Design review of a minibinder against a sea urchin sulfotransferase domain-containing protein

The target was a sulfotransferase domain-containing protein from Strongylocentrotus purpuratus.

Target sequence: MHALQPNAKFILMIRNPTKRADSFFWYLHRPGDTDRWHQKATTYIQCFQKCVQDHNLRFCAYAAECPYDLIPDLQVGIYHVYIRDWLKVFPRDNFKVIRLEDWEAEPVTVYRDLLNFLDLRQLSVDEENRILKRRRSNQNQRQHEQTHPETLNALNDFHRPFNVELAKLMGDNKFNYPDYKGSSV

Starting binder: MDFEFFGEFLDVIVVDPKTATVAAIKPESKKVYYYTVDDEEAIEDGDDLSELLRVIVERLKAERE

All structures were computer models, and every effect on binding was predicted from them rather than measured.

The first step put arginine in place of the binder's Glu51 and alanine in place of Glu63, both in its second helix. Glu51 had lain against target Arg135 and hydrogen-bonded to its backbone, while Glu63 grazed target Leu120 and Arg121. The pair was predicted to impair binding and was set aside. Arg51 only brushed the target and Ala63 made no lasting contact, so losing the hold on Arg135 may have contributed.

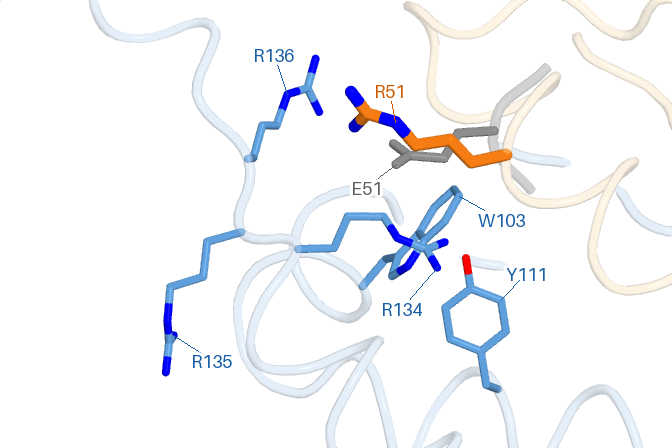
Arginine (orange) in place of Glu51 (gray), with target Trp103, Tyr111 and Arg135 in blue. The close-ups each come from a single predicted structure, whose polar contacts are dashed; only those that persist from model to model count as bonds in the text.

Next came glutamate in place of Asp2, a loop residue without a regular partner, and valine in place of Glu58, which touched target Ile131 and formed a salt bridge with target Arg134. Expected affinity was essentially unchanged, and the starting sequence remained the working design. Val58 kept Ile131 but lost the bridge, which was perhaps dispensable or offset by a new hydrogen bond from binder Glu51 to target Trp103.

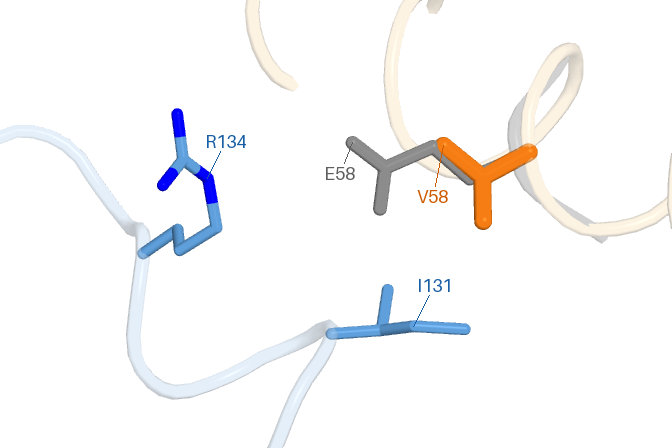
Valine in place of Glu58, beside target Ile131 and Arg134.

Step three put glutamate in place of both Phe9 and Arg59. Phe9, in the first helix, had rested on target Tyr62, Gln75 and Tyr82, and Arg59 on target Leu115, Leu120 and Leu123, with a hydrogen bond to the backbone of target Arg121. These replacements were predicted to impair binding severely. The binder could not be placed reliably, plausibly because carboxylates are costly to bury against largely nonpolar surfaces.

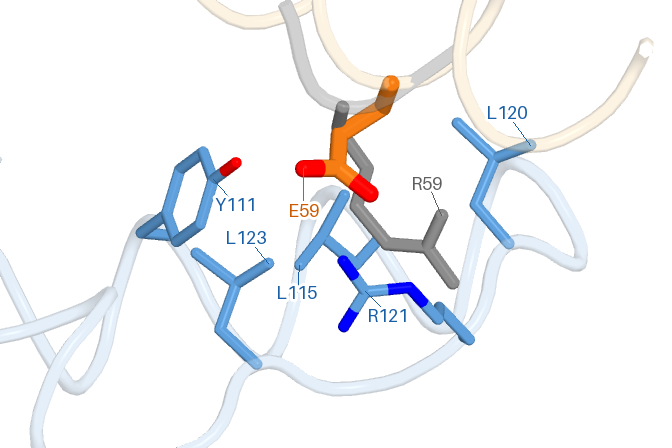
Glutamate in place of Arg59, with target Leu115, Leu120, Arg121 and Leu123.

Leucine in place of Met1 was tried with asparagine in place of Asp16. The methionine had no consistent contact, while Asp16, in the first strand, touched target Gln5. Predicted binding stayed about level, and neither replacement was kept. Leu1 reached target Val89 while Asn16 let go of Gln5, suggesting a trade of minor contacts.

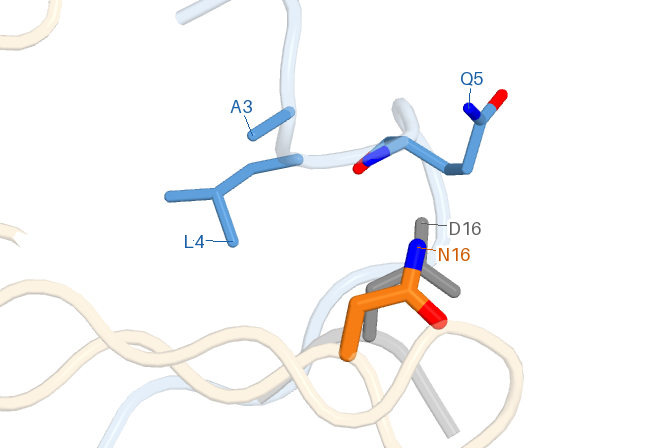
Asparagine in place of Asp16, near target Ala3, Leu4 and Gln5.

The fifth step gave the second helix phenylalanine in place of Leu49, tryptophan in place of Leu52 and tyrosine in place of Arg54. Leu52 had nestled against target Met13 and Trp103, whereas Leu49 only skimmed Met13 and Arg54 grazed target Arg134 and Arg135. The combination was expected to reduce affinity greatly. No dependable bound arrangement emerged, and the added rings may have crowded the helix away from the target.

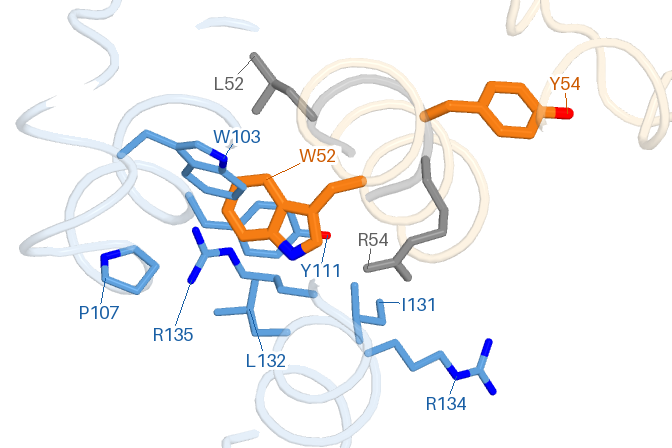
Tryptophan in place of Leu52 and tyrosine in place of Arg54, overlaid on the earlier design's pose near target Trp103, Tyr111 and Arg134.

Methionine in place of Phe9, which lay on target Tyr62, Gln75 and Tyr82, was then paired with lysine in place of Glu51, the partner of target Arg135. Little change in affinity was predicted, so the working design stood. Met9 preserved the phenylalanine's contacts, suggesting that a flexible nonpolar chain could serve there. Lys51 lost the hydrogen bond but, unlike the earlier arginine, still leaned on Arg135, so that contact may have mattered more than charge.

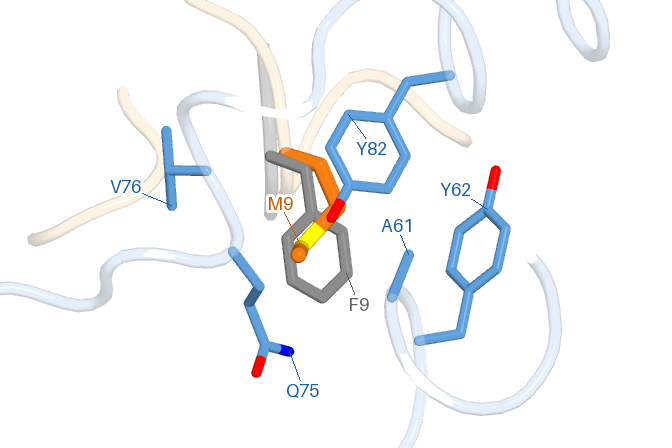
Methionine in place of Phe9, among target Tyr62, Gln75 and Tyr82.

Step seven introduced leucine in place of Phe5, which touched target Tyr62, and isoleucine in place of Leu10, a loop residue seated among target Leu12, Tyr82, Ile83 and Trp86. Together they were predicted to impair binding. Leu5 no longer held Tyr62, and both Ile10 and binder Val12 lost Trp86. Thinner coverage of these aromatic residues was a plausible cause, though neither replacement could be singled out.

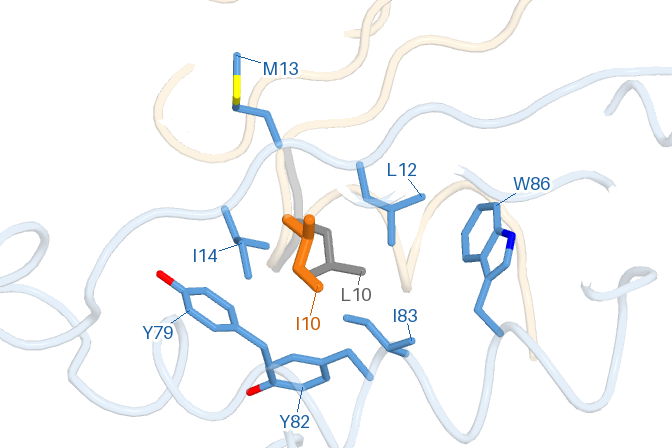
Isoleucine in place of Leu10, with target Leu12, Tyr82, Ile83 and Trp86.

The eighth step put tyrosine in place of Val14, a strand residue lying on target Phe10, and tryptophan in place of Leu52, beside target Met13 and Trp103. This was expected to reduce affinity sharply. The binder's position was too uncertain to read contacts from. Tryptophan at 52 had now appeared in two such variants, hinting at limited room, although the bulkier Tyr14 could also have interfered.

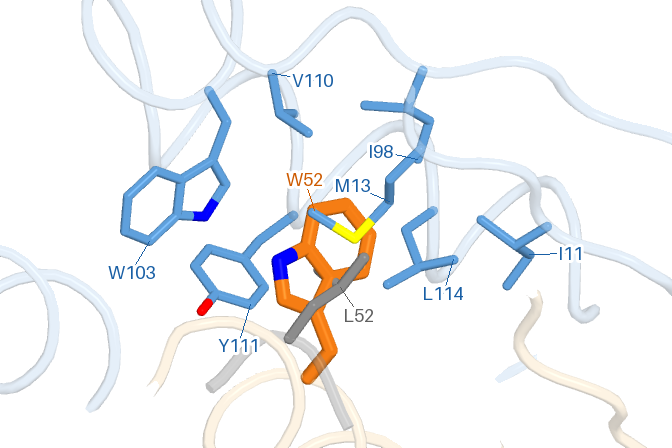
Tryptophan in place of Leu52, among target Met13, Ile98, Trp103 and Leu114.

Phenylalanine in place of Glu51 and asparagine in place of Leu52 followed, altering the neighbors that held target Arg135, Met13 and Trp103. They were predicted to impair binding by a wide margin, and the model settled on no convincing complex. Asparagine is close to leucine in size, so any harm from it probably came from putting an amide into a hydrophobic site.

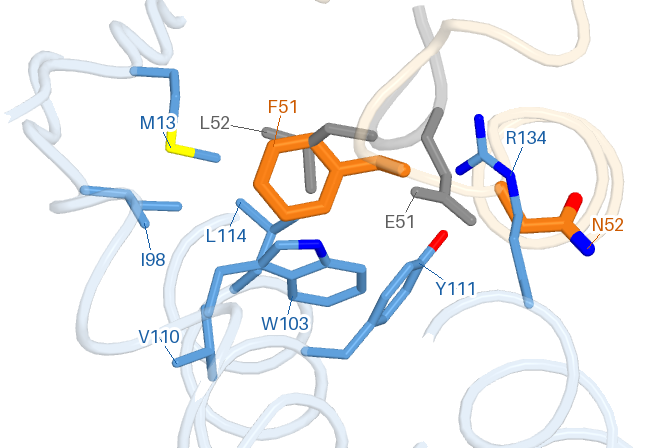
Phenylalanine in place of Glu51 and asparagine in place of Leu52, near target Met13, Trp103 and Tyr111.

Step ten combined arginine in place of Phe5, alanine in place of Asp11 and glutamate in place of Asp48. The old residues had touched target Tyr62, Met13 and Leu100, respectively. The set was expected to reduce affinity. Ala11 retained a backbone hydrogen bond to Met13, and Glu48 gained a hydrogen bond to target Trp103 and a salt bridge with target Arg135. However, the binder shifted, Arg5 moved to target Tyr27, and binder Phe9 left both its tyrosine partners. The polar gains apparently did not repay the lost aromatic packing.

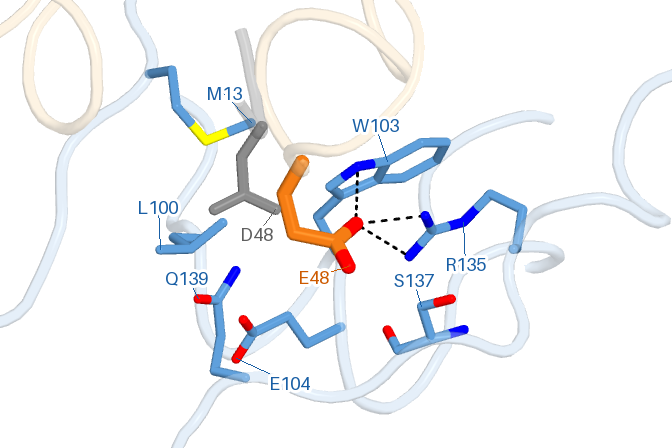
Glutamate in place of Asp48, with target Leu100, Trp103, Glu104 and Arg135.

Glycine in place of the unengaged Asp2 came next, with valine in place of Glu51, which bonded to the backbone of target Arg135. These were predicted to impair binding. Val51 met target Trp103 instead, while binder Val55 lost Trp103 and its backbone hydrogen bond to target Tyr111. That bond had also vanished in the neutral sixth step, making the departure from Arg135 a likelier explanation.

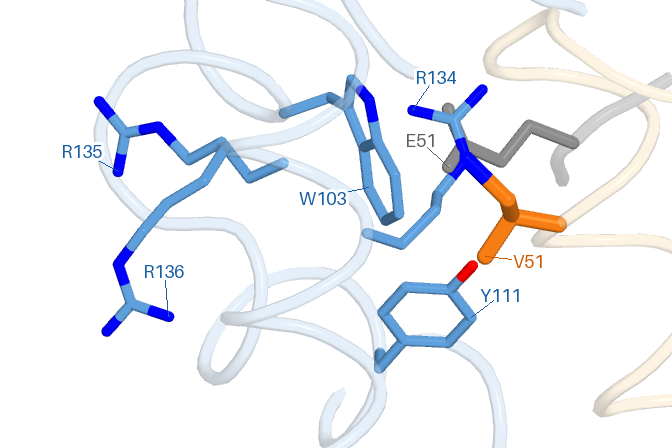
Valine in place of Glu51, near target Trp103, Tyr111 and Arg135.

The twelfth step put glutamine in place of Glu4, which had no regular partner, and phenylalanine in place of Leu52, against target Met13 and Trp103. The pair was expected to reduce affinity. Phe52 kept those contacts and added target Ile98 and Leu114, but binder Leu10 lost target Trp86 and binder Leu60 lost target Leu120. The larger ring seemingly filled its own site at the expense of the fit elsewhere.

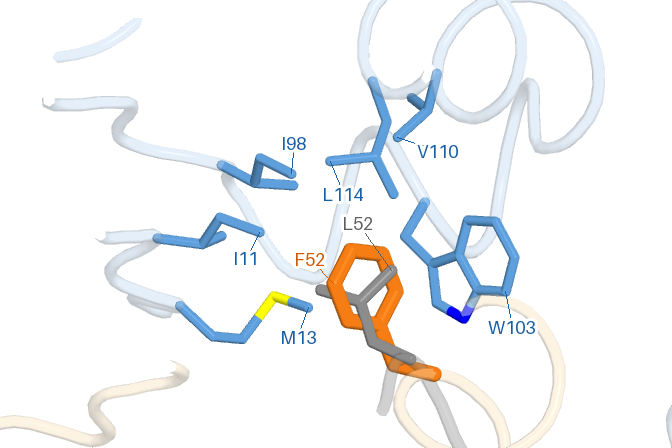
Phenylalanine in place of Leu52, among target Met13, Ile98, Trp103 and Leu114.

Proline in place of Asp45 and glutamate in place of Gly46 changed the loop before the second helix, where neither old residue consistently met the target. This step was predicted to improve binding, and both replacements entered the working design. The new residues also stayed clear of the target, and the only gain was binder Val12 touching target Leu12. Adding proline and removing glycine both restrict a backbone, so a stiffer loop may have helped position the helix.

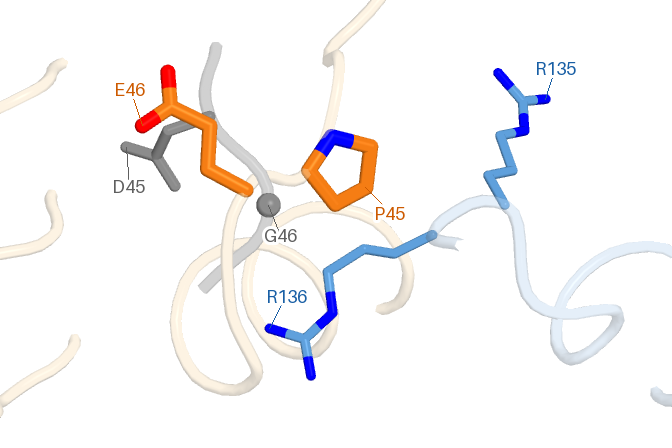
Proline in place of Asp45 and glutamate in place of Gly46, with target Arg135 and Arg136.

On that background, step fourteen tried leucine in place of Phe3 and threonine in place of Glu46. Neither had a persistent contact in the working design, although Phe3 had originally touched target Met1 and Leu4. The replacements were expected to reduce affinity greatly. Neither new residue engaged the target, while binder Val12 lost target Leu12 and binder Leu52 lost target Met13. The contacts did not explain so large an effect.

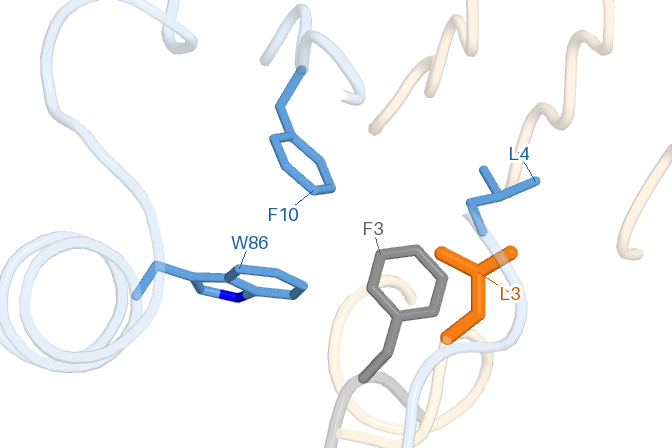
Leucine in place of Phe3, with target Leu4, Phe10 and Trp86.

Step fifteen brought serine in place of Pro27, alanine in place of Val55 and aspartate in place of Glu58. Pro27 sat in a loop off the interface, Val55 touched target Trp103, Tyr111 and Ile131, and Glu58 by then touched only Ile131. Expected to enhance affinity, all three were carried forward. Ser27 found no partner, Ala55 kept Tyr111 and the backbone hydrogen bond to it, and Asp58 kept Ile131. Shorter side chains may have let the helix settle, since binder Glu51 gained a hydrogen bond to Trp103 and binder Arg54 came to rest on target Arg134.

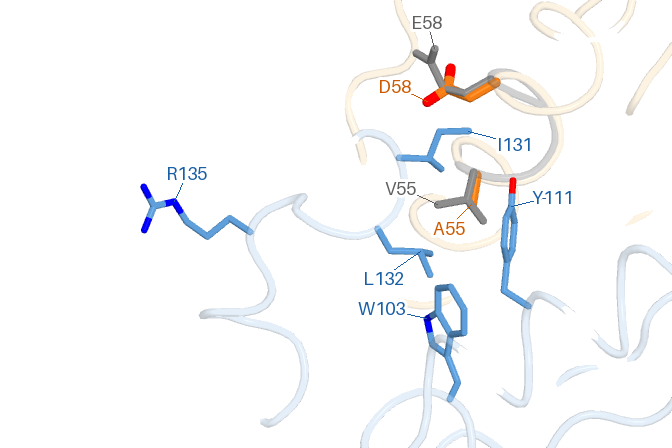
Alanine in place of Val55 and aspartate in place of Glu58, beside target Trp103, Tyr111 and Ile131.

Methionine in place of Phe6 was then combined with alanine in place of Arg59. Phe6 had rested on target Trp86, and Arg59 still spanned target Leu115, Leu120 and Leu123 and bonded to the backbone of target Arg121. The pair was predicted to improve binding and joined the working design. Met6 reached target Phe10 and Phe95 as well as Trp86, whereas Ala59 only grazed its surroundings. Flexible methionine may have fitted the aromatic cluster better, or removing a charge from among the leucines may have helped.

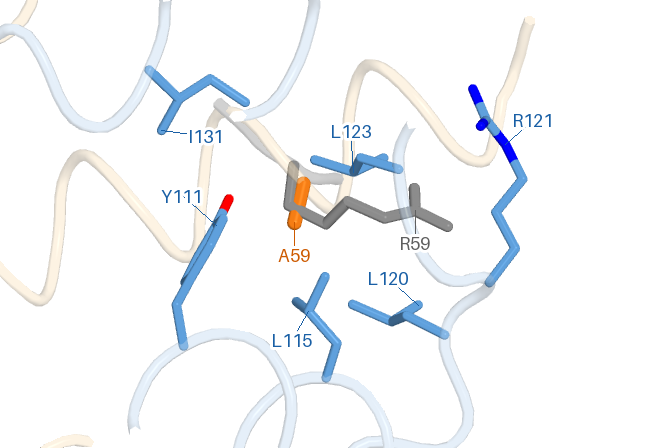
Alanine in place of Arg59, near target Tyr111, Leu115, Leu120 and Arg121.

Step seventeen put aspartate in place of Glu28 and arginine in place of Tyr33. Glu28, in a loop, had formed a salt bridge with target Arg20 and touched target Phe24, while Tyr33, in the third strand, had no regular partner. The change was expected to reduce affinity. Arg33 remained unengaged, and Asp28 kept Phe24 but lost the bridge, probably because its shorter chain could not reach.

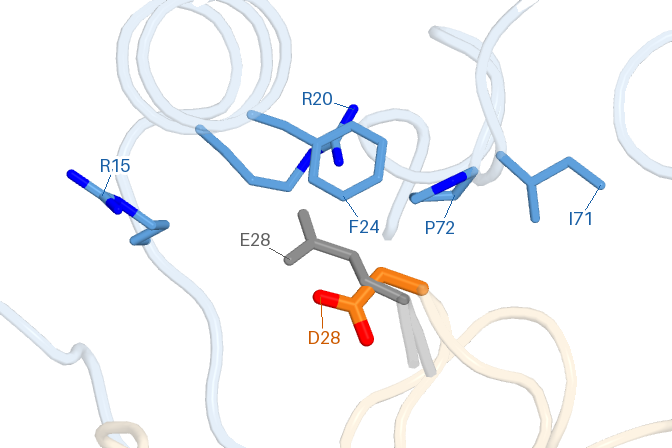
Aspartate in place of Glu28, with target Arg20 and Phe24.

Isoleucine in place of Leu10 returned, now with asparagine in place of Asp47, a loop residue off the interface. Leu10 had been touching target Leu12, Tyr82 and Ile83. This pair was predicted to impair binding. Ile10 gained target Ile14, Tyr79 and Trp86 but lost Tyr82, while binder Met6 lost target Phe10 and binder Leu52 lost target Met13. As in step seven, branching next to the backbone may have disturbed the surrounding fit.

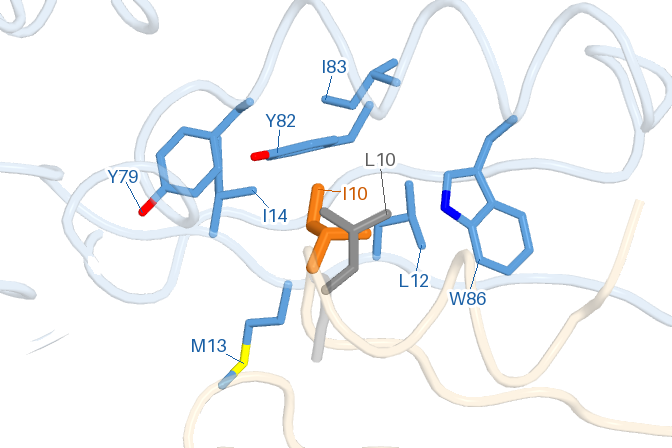
Isoleucine in place of Leu10, among target Leu12, Ile14, Tyr79, Tyr82 and Trp86.

The best design was therefore the one from step sixteen, carrying Met6, Ser27, Pro45, Glu46, Ala55, Asp58 and Ala59. Together these replacements were predicted to improve binding greatly over the start, and the interface was modelled with confidence.

Final binder: MDFEFMGEFLDVIVVDPKTATVAAIKSESKKVYYYTVDDEEAIEPEDDLSELLRAIVDALKAERE

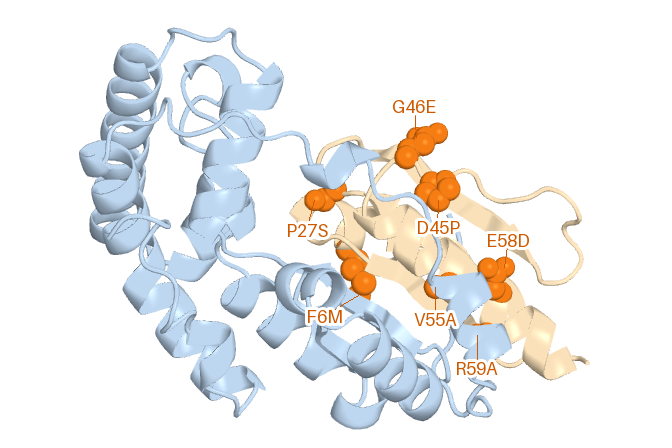
The final complex, with the target pale blue, the binder pale orange and side chains that differ from the start as orange spheres.

Overall, the predictions favored a binder whose residues 11, 13 and 15 paired through backbone hydrogen bonds with target Met13, Ile11 and Lys9, supported by nonpolar packing. For the target's aromatic surface around Tyr62, Tyr82 and Trp86, they favored phenylalanine at binder position 5, methionine at 6, phenylalanine or methionine at 9, and leucine at 10. In the second helix they favored leucine at 52 against target Met13 and Trp103, a long polar residue at 51 that stayed on target Arg135, and short side chains at 55, 58 and 59. Glutamate at 28, long enough to reach target Arg20, and the binder's Pro45 and Glu46 loop completed the preferred pattern.

The predictions argued against aromatic residues or asparagine at 52, isoleucine at 10, glutamate at both 9 and 59, and leucine at 3 combined with threonine at 46. Because every step made several replacements, each preference at a single position remained an inference.